# Side chain by side chain: a nanobody against nitric oxide dioxygenase

The target is nitric oxide dioxygenase from Reichenbachiella.

Target sequence: MTNTVAITPYNKKLVRATFWMVEPKADEAAEIFYTKLFEMSPELRPLFKGNMRDQGKRMMEMLSTVVKGLNTLDVLAPLVRSMGRRHVNYGIKTEHYNMAAAALMYSLKEELQENWNEEVESAWLEVYQTVSDIMQSA

Starting nanobody, numbered sequentially along the chain: EVQLVESGGGLVQAGGSLRLSCAASGFTFTTLATGWYRQAPGKQRVVVASIDRDGYTYYPDSVKGRFTISRDNAKNTVYLQMNSLKPEDTAVYYCAKITLGGTISVHWGQGTQVTVSS

Structure prediction before any mutation:
Amino acid sequence: MTNTVAITPYNKKLVRATFWMVEPKADEAAEIFYTKLFEMSPELRPLFKGNMRDQGKRMMEMLSTVVKGLNTLDVLAPLVRSMGRRHVNYGIKTEHYNMAAAALMYSLKEELQENWNEEVESAWLEVYQTVSDIMQSA
Amino acid sequence: EVQLVESGGGLVQAGGSLRLSCAASGFTFTTLATGWYRQAPGKQRVVVASIDRDGYTYYPDSVKGRFTISRDNAKNTVYLQMNSLKPEDTAVYYCAKITLGGTISVHWGQGTQVTVSS
């Protein structure tokens, strides 16, 4: 098990506040994310089976759960590991997690506009890296 | 309405074994994962075993090889077999079920005390 660096209280606050702004537009955010991800990594598209709209809703629900549970990520770890296991079964590799980080930052930036800045980006990357580490420890 | 009830805790000598049970009732939503957690005095609650919907299990290094999670879907029960117990395993043990209904929710049992004497 890798040693997970704790997310700072300040960064948790930033992520929660900005996610609250994105949440009403969750369907749009998910669409932007997958569009960008497949632009960056077209080889990923065949690995995603099924309806992409439903996939987007599940992704945003998971993101919401993680953001709301930032103080209890260790409790949610079994769920996060289950996601990681499913990604391995799909053929997702470590380099794809870096691409997904970039696609997520792009989607959030598009949704947040003037509310996006270096502090917000850093906070989301810290959360993403923490979650990604748990997922890859599956 | 939903309920998780842990049982099987107690006092055991170091080197001994215990089997914890977590019986679930009232759940109608899909279970995404079930886990066993423990909280020692003055410590944070930590996961010691989990099993997901597909049967994949996880154990931290501190208990790997000694603890085994299993489930019986017909009885809606998840078990933790604890072997080669050590005094540092002394804690309150909780089961939790992570479900998907309209939202993702975590449901906790009441906890069962495990005490390992030296």

All the structures and binding outcomes here are predicted, not measured.

## CDR3 and the target's E61 and V75

What does T103V do in the binder's CDR3 loop, where threonine only grazes the target's E61? The prediction is essentially unchanged. Valine also just brushes E61, so the starting design remains the template, the best design so far and the base for the next step.

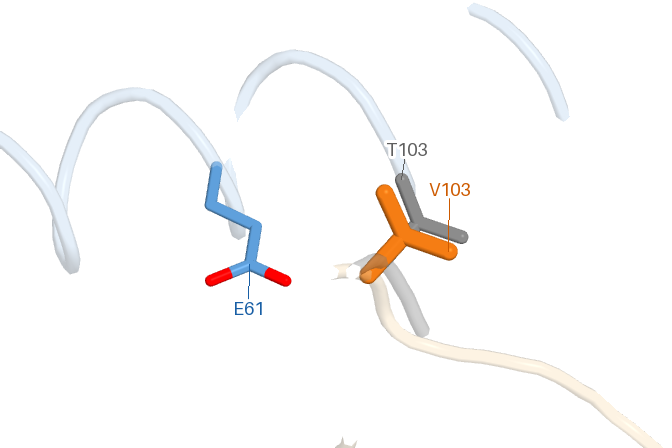
T103V beside the target's E61, with the old side chain gray, the new one orange and the target's residues blue. Dashes in these pictures mark polar contacts in a single prediction; the description keeps to bonds found in a majority of the models.

What about L100R, at a leucine that also hardly reaches the target's E61? This variant is expected to be a much stronger binder and becomes the template. Arginine forms a salt bridge with E61, which probably outweighs the cost of sitting near the target's positively charged R58.

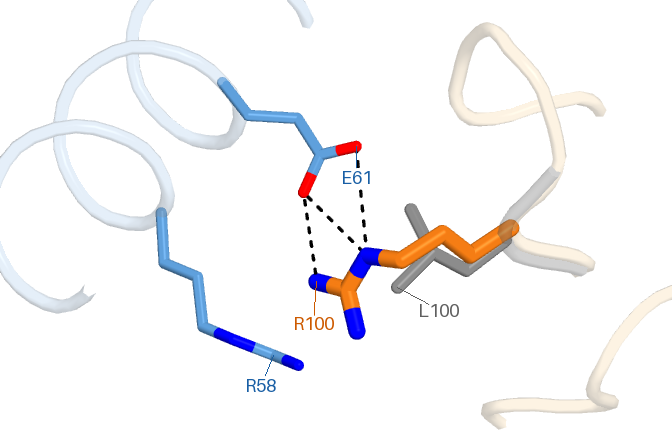
L100R with the target's R58 and E61.

How does R100Y fare, putting tyrosine in place of that bridge to the target's E61? It comes out far behind in the prediction. Tyrosine hydrogen bonds to E61, but a neutral hydroxyl seems a poor substitute for an opposite charge.

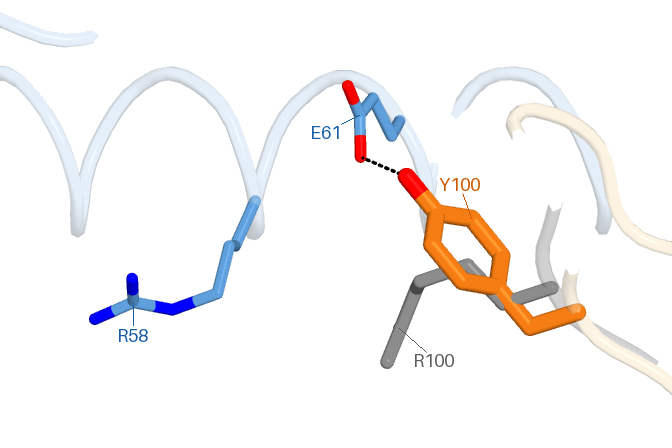
R100Y with the target's R58 and E61.

What happens when V106L lengthens a side chain resting on the target's V75? The result is expected to be a weaker binder. Leucine still meets V75, and the binder's Y37 gains contact with the target's P78, so the contacts do not explain the decline.

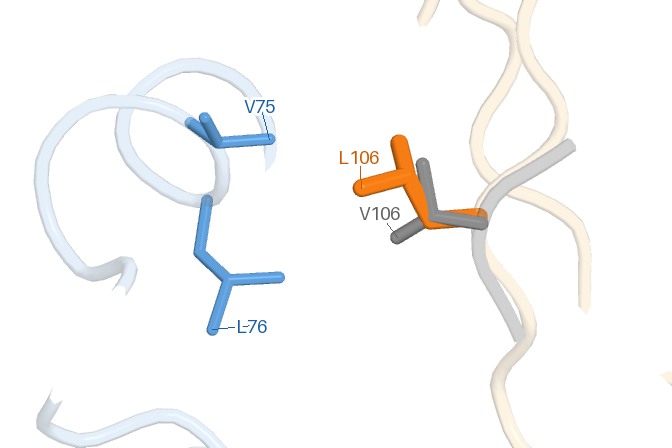
V106L near the target's V75 and L76.

## CDR2 and the target's S82, R85 and R86

The binder's Y56 lies against the target's R85, so what does Y56I do? It falls far behind in the prediction. Isoleucine still touches R85, and the binder's D52 even gains a salt bridge to it. A flat aromatic ring may support arginine better than a branched aliphatic group can.

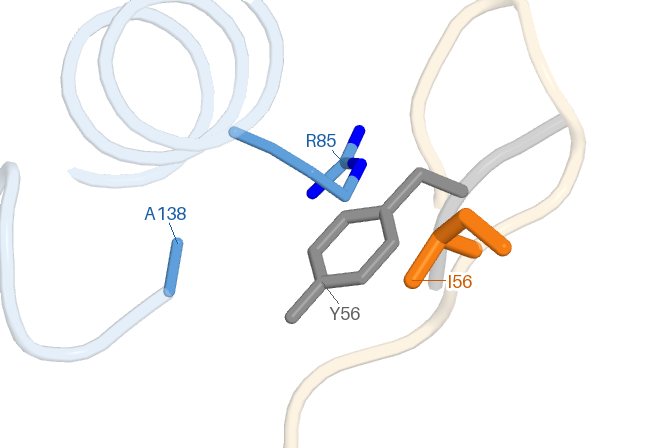
Y56I with the target's R85 and A138.

How does D52N affect an aspartate that touches and hydrogen bonds to the target's S82? The variant is expected to be a much weaker binder, and it cannot be placed reliably on the target. Asparagine is nearly the same size, which suggests that negative charge matters beside this arginine-rich stretch.

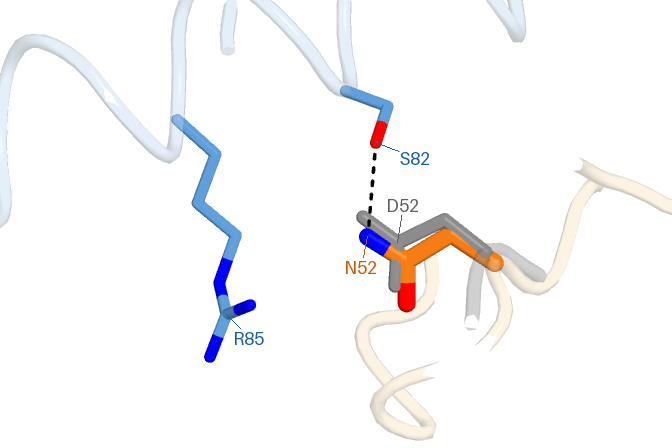
D52N with the target's S82 and R85.

And D54P, at an aspartate that only skims the target's R86? It comes out ahead in the prediction and joins the template. Proline makes no consistent target contact, so the interface offers no explanation, though its rigid backbone might steady the loop.

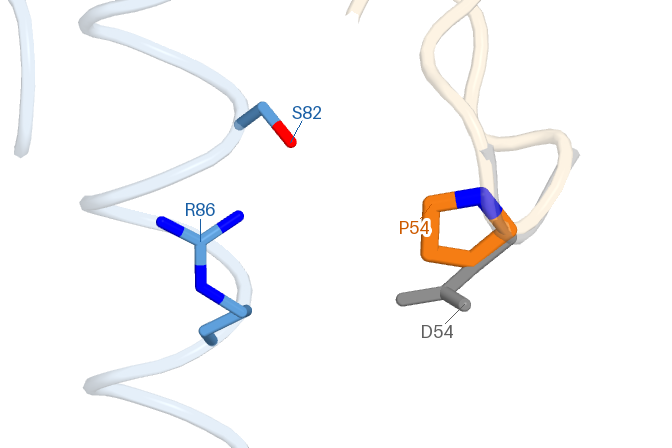
D54P near the target's S82 and R86.

## The polar contacts at S82 and E61

What if D52S/R100G replaces both the aspartate bonded to the target's S82 and the arginine bridging to its E61? The pair lands far behind in the prediction, with no dependable binding orientation. Both charges vanish together, so their separate costs cannot be told apart.

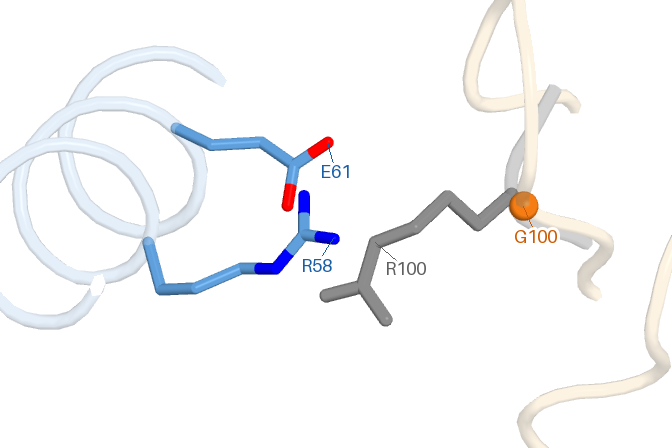
R100G overlaid on the earlier design's pose, with the target's R58 and E61.

What does R100Y do on the proline-bearing template, where arginine lies against the target's R58 and E61 and pairs with the latter? A much weaker binder is again expected. This time tyrosine scarcely reaches E61, further suggesting that the salt bridge is what this position supplies.

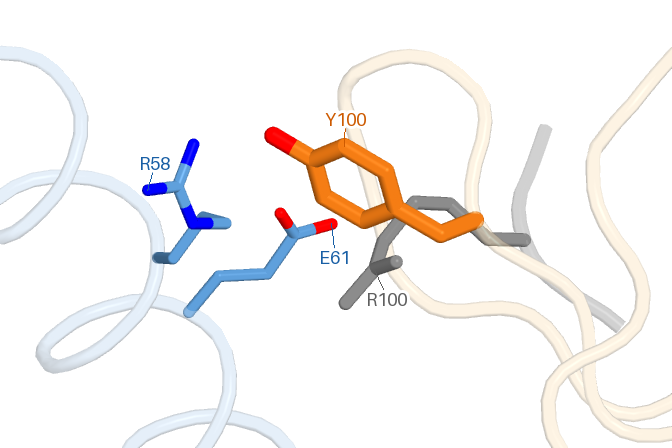
R100Y beside the target's R58 and E61.

## Around the target's P78 and L79

The binder's I104 sits against the target's E61, T65 and L79, so how does its isomer do in I104L? It comes out far behind in the prediction. Leucine keeps T65 and L79 but loses E61. The two side chains are equally large, so the position of the branch probably decides the fit.

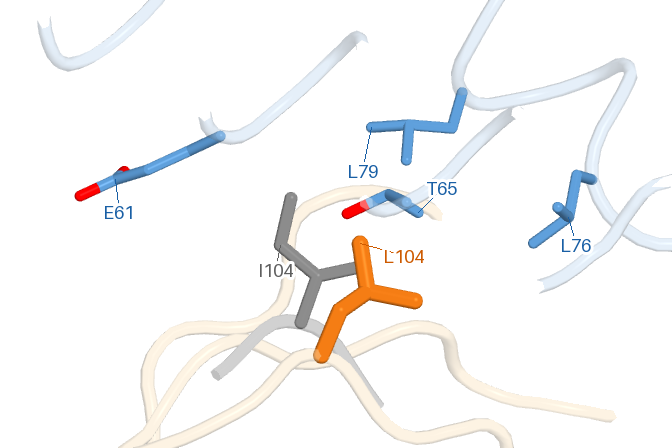
I104L among the target's E61, T65, L76 and L79.

What follows from S50L, at a small serine touching the target's P78? The variant is expected to be a much weaker binder. Leucine reaches both P78 and L79, but the nanobody shifts: its A33 leaves P78, and its Y58 leaves the target's R81. Although the binder's V47 picks up P78, the extra bulk seems to disturb the overall fit.

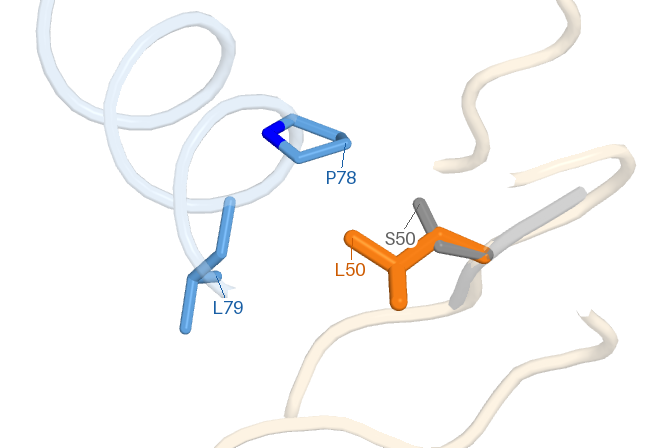
S50L with the target's P78 and L79, the old binder overlaid on the new pose.

How does D52L fare, bringing leucine to the hydrogen bond partner of the target's S82? It trails far behind in the prediction, and no trustworthy complex emerges. Leucine offers neither a charge nor a side-chain hydrogen bond, which likely makes it a poor match for this polar spot.

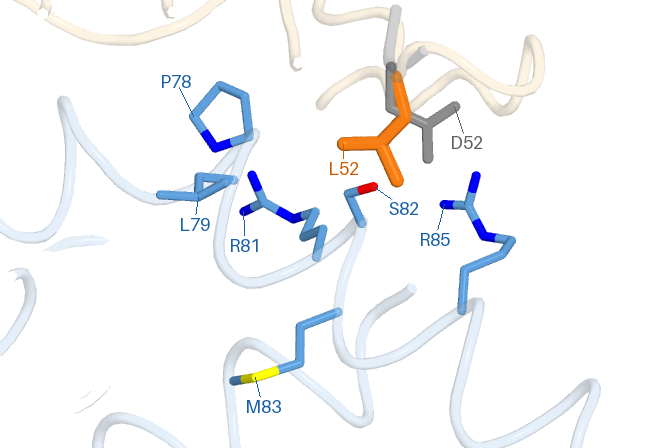
D52L overlaid on the earlier design's pose, with target residues including P78, R81, S82 and R85.

What about A33I/P54D, which enlarges an alanine on the target's P78 and returns a proline with no lasting contact to aspartate? The pair comes out ahead in the prediction and becomes the template. Isoleucine covers the target's P78 and L79, the binder's V47 gains P78, and D54 again skims the target's R86.

This design differs only by A33I from the earlier L100R template, which it also outranks. The gain therefore points to isoleucine, probably through fuller hydrophobic packing.

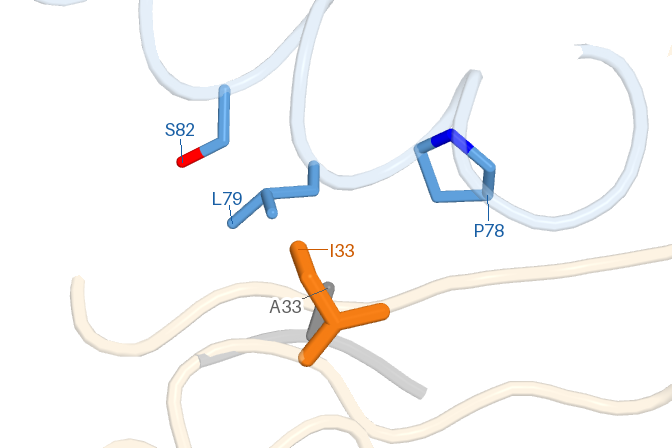
A33I with the target's P78, L79 and S82.

What do rings do in I98Y/I104H, where both isoleucines touch the target's L79 and the second also meets its E61 and T65? A much weaker binder is expected, and its placement is uncertain. Larger, more polar side chains may fit poorly around L79, but neither change is tested alone.

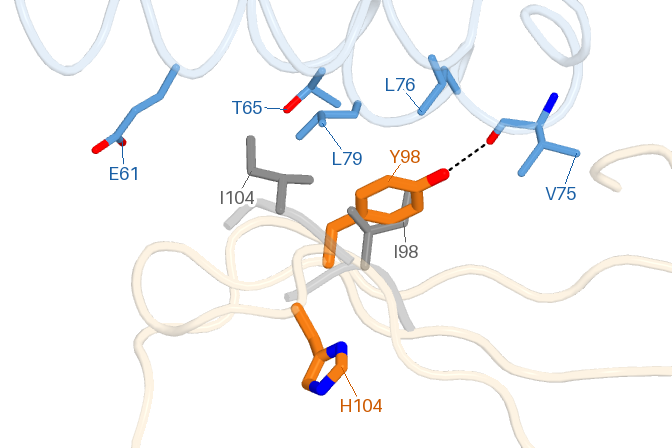
I98Y/I104H with the target's E61, T65, V75, L76 and L79.

## Along the target's helix from P78 to R86

Tyrosine can hydrogen bond too, so what does D52Y do at the aspartate bonded to the target's S82? It finishes far behind in the prediction. The ring touches the target's P78 and S82, but the hydrogen bond moves to the P78 backbone. The binder's L32 and R100 also lose their packing against the target's L79 and E61, respectively. The new contacts apparently cannot replace a short, charged side chain.

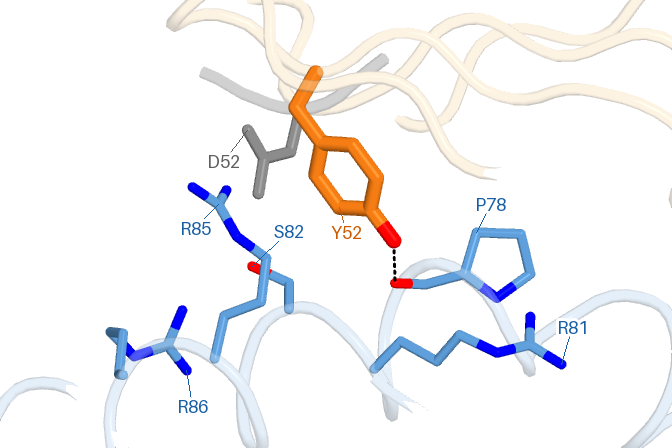
D52Y with the target's P78, R81, S82, R85 and R86.

How does Y58E fare, placing an acid where tyrosine leans on the target's R81? It comes out about level in the prediction, so the template keeps Y58. Glutamate retains that contact and forms salt bridges with the target's R81 and R85. The binder's D54 also bridges to the target's R86, while the binder's R53 approaches that like charge. Repulsion and the cost of stripping water from charged groups may cancel the gains.

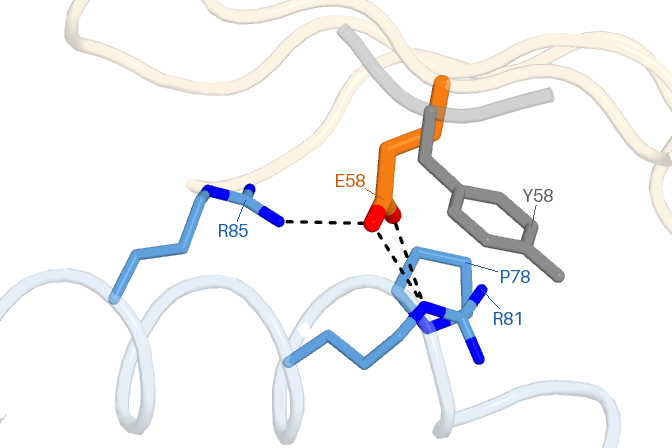
Y58E with the target's P78, R81 and R85.

What happens when D52K reverses the charge on the partner of the target's S82? The variant is expected to be a much weaker binder, with no convincing arrangement on the target. Lysine removes the acid and is plausibly repelled by the target's nearby arginines.

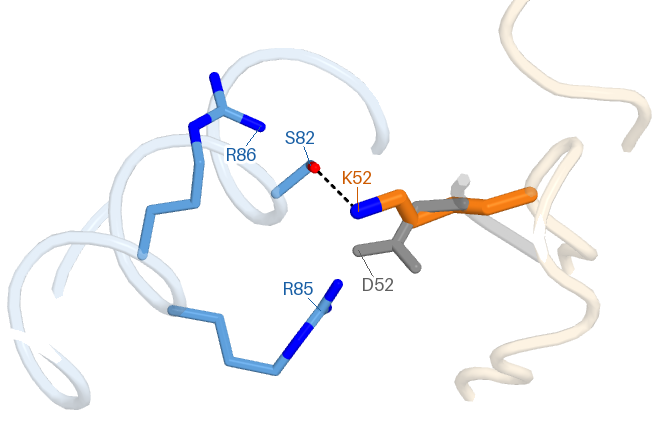
D52K with the target's S82, R85 and R86.

What does I33L do to the side chain spanning the target's P78 and L79? It comes out behind in the prediction, and I33 stays. Leucine touches only P78, and the binder's S50 loses its own contact there. As at binder position 104, branching close to the backbone appears to fit better.

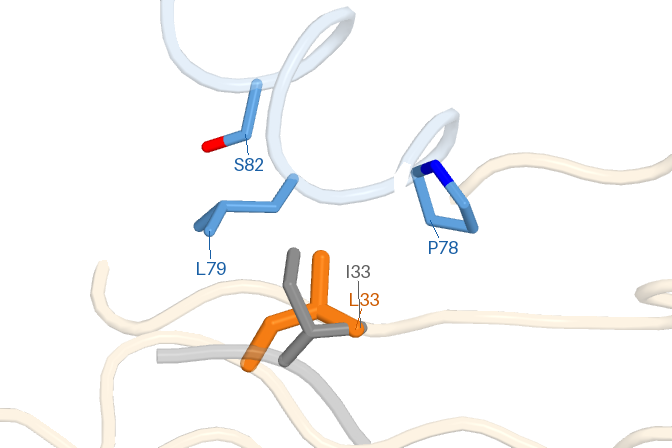
I33L with the target's P78, L79 and S82.

## The whole interface

The best design carries A33I/L100R. Its interface is modelled with confidence, and it is expected to be a much stronger binder than the start.

Final sequence: EVQLVESGGGLVQAGGSLRLSCAASGFTFTTLITGWYRQAPGKQRVVVASIDRDGYTYYPDSVKGRFTISRDNAKNTVYLQMNSLKPEDTAVYYCAKITRGGTISVHWGQGTQVTVSS

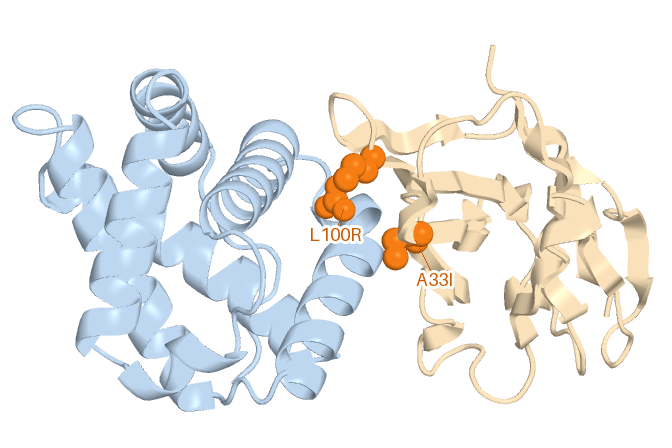
The final complex, with the target pale blue, the binder pale orange and the A33I/L100R side chains as orange spheres.

The predictions favor close hydrophobic packing over the target's V75, P78 and L79. The binder's Y37, V106 and W108 cover V75, with Y37 also hydrogen bonding to its backbone, while L32, I33, V47, S50, I98 and I104 gather around the other two. Shape counts here: isoleucine at 33 and 104, valine at 106 and a small serine at 50 each do better than leucine.

Around that patch, the predictions favor arginine at binder position 100 to pair with the target's E61, aspartate at 52 to hydrogen bond to its S82, and an aromatic tyrosine at 56 against its R85. Binder positions 54, 58 and 103 tolerate the alternatives tried. The changes to avoid are replacing D52, removing the charge at 100, adding bulk at 50 and putting rings at 98 and 104 together.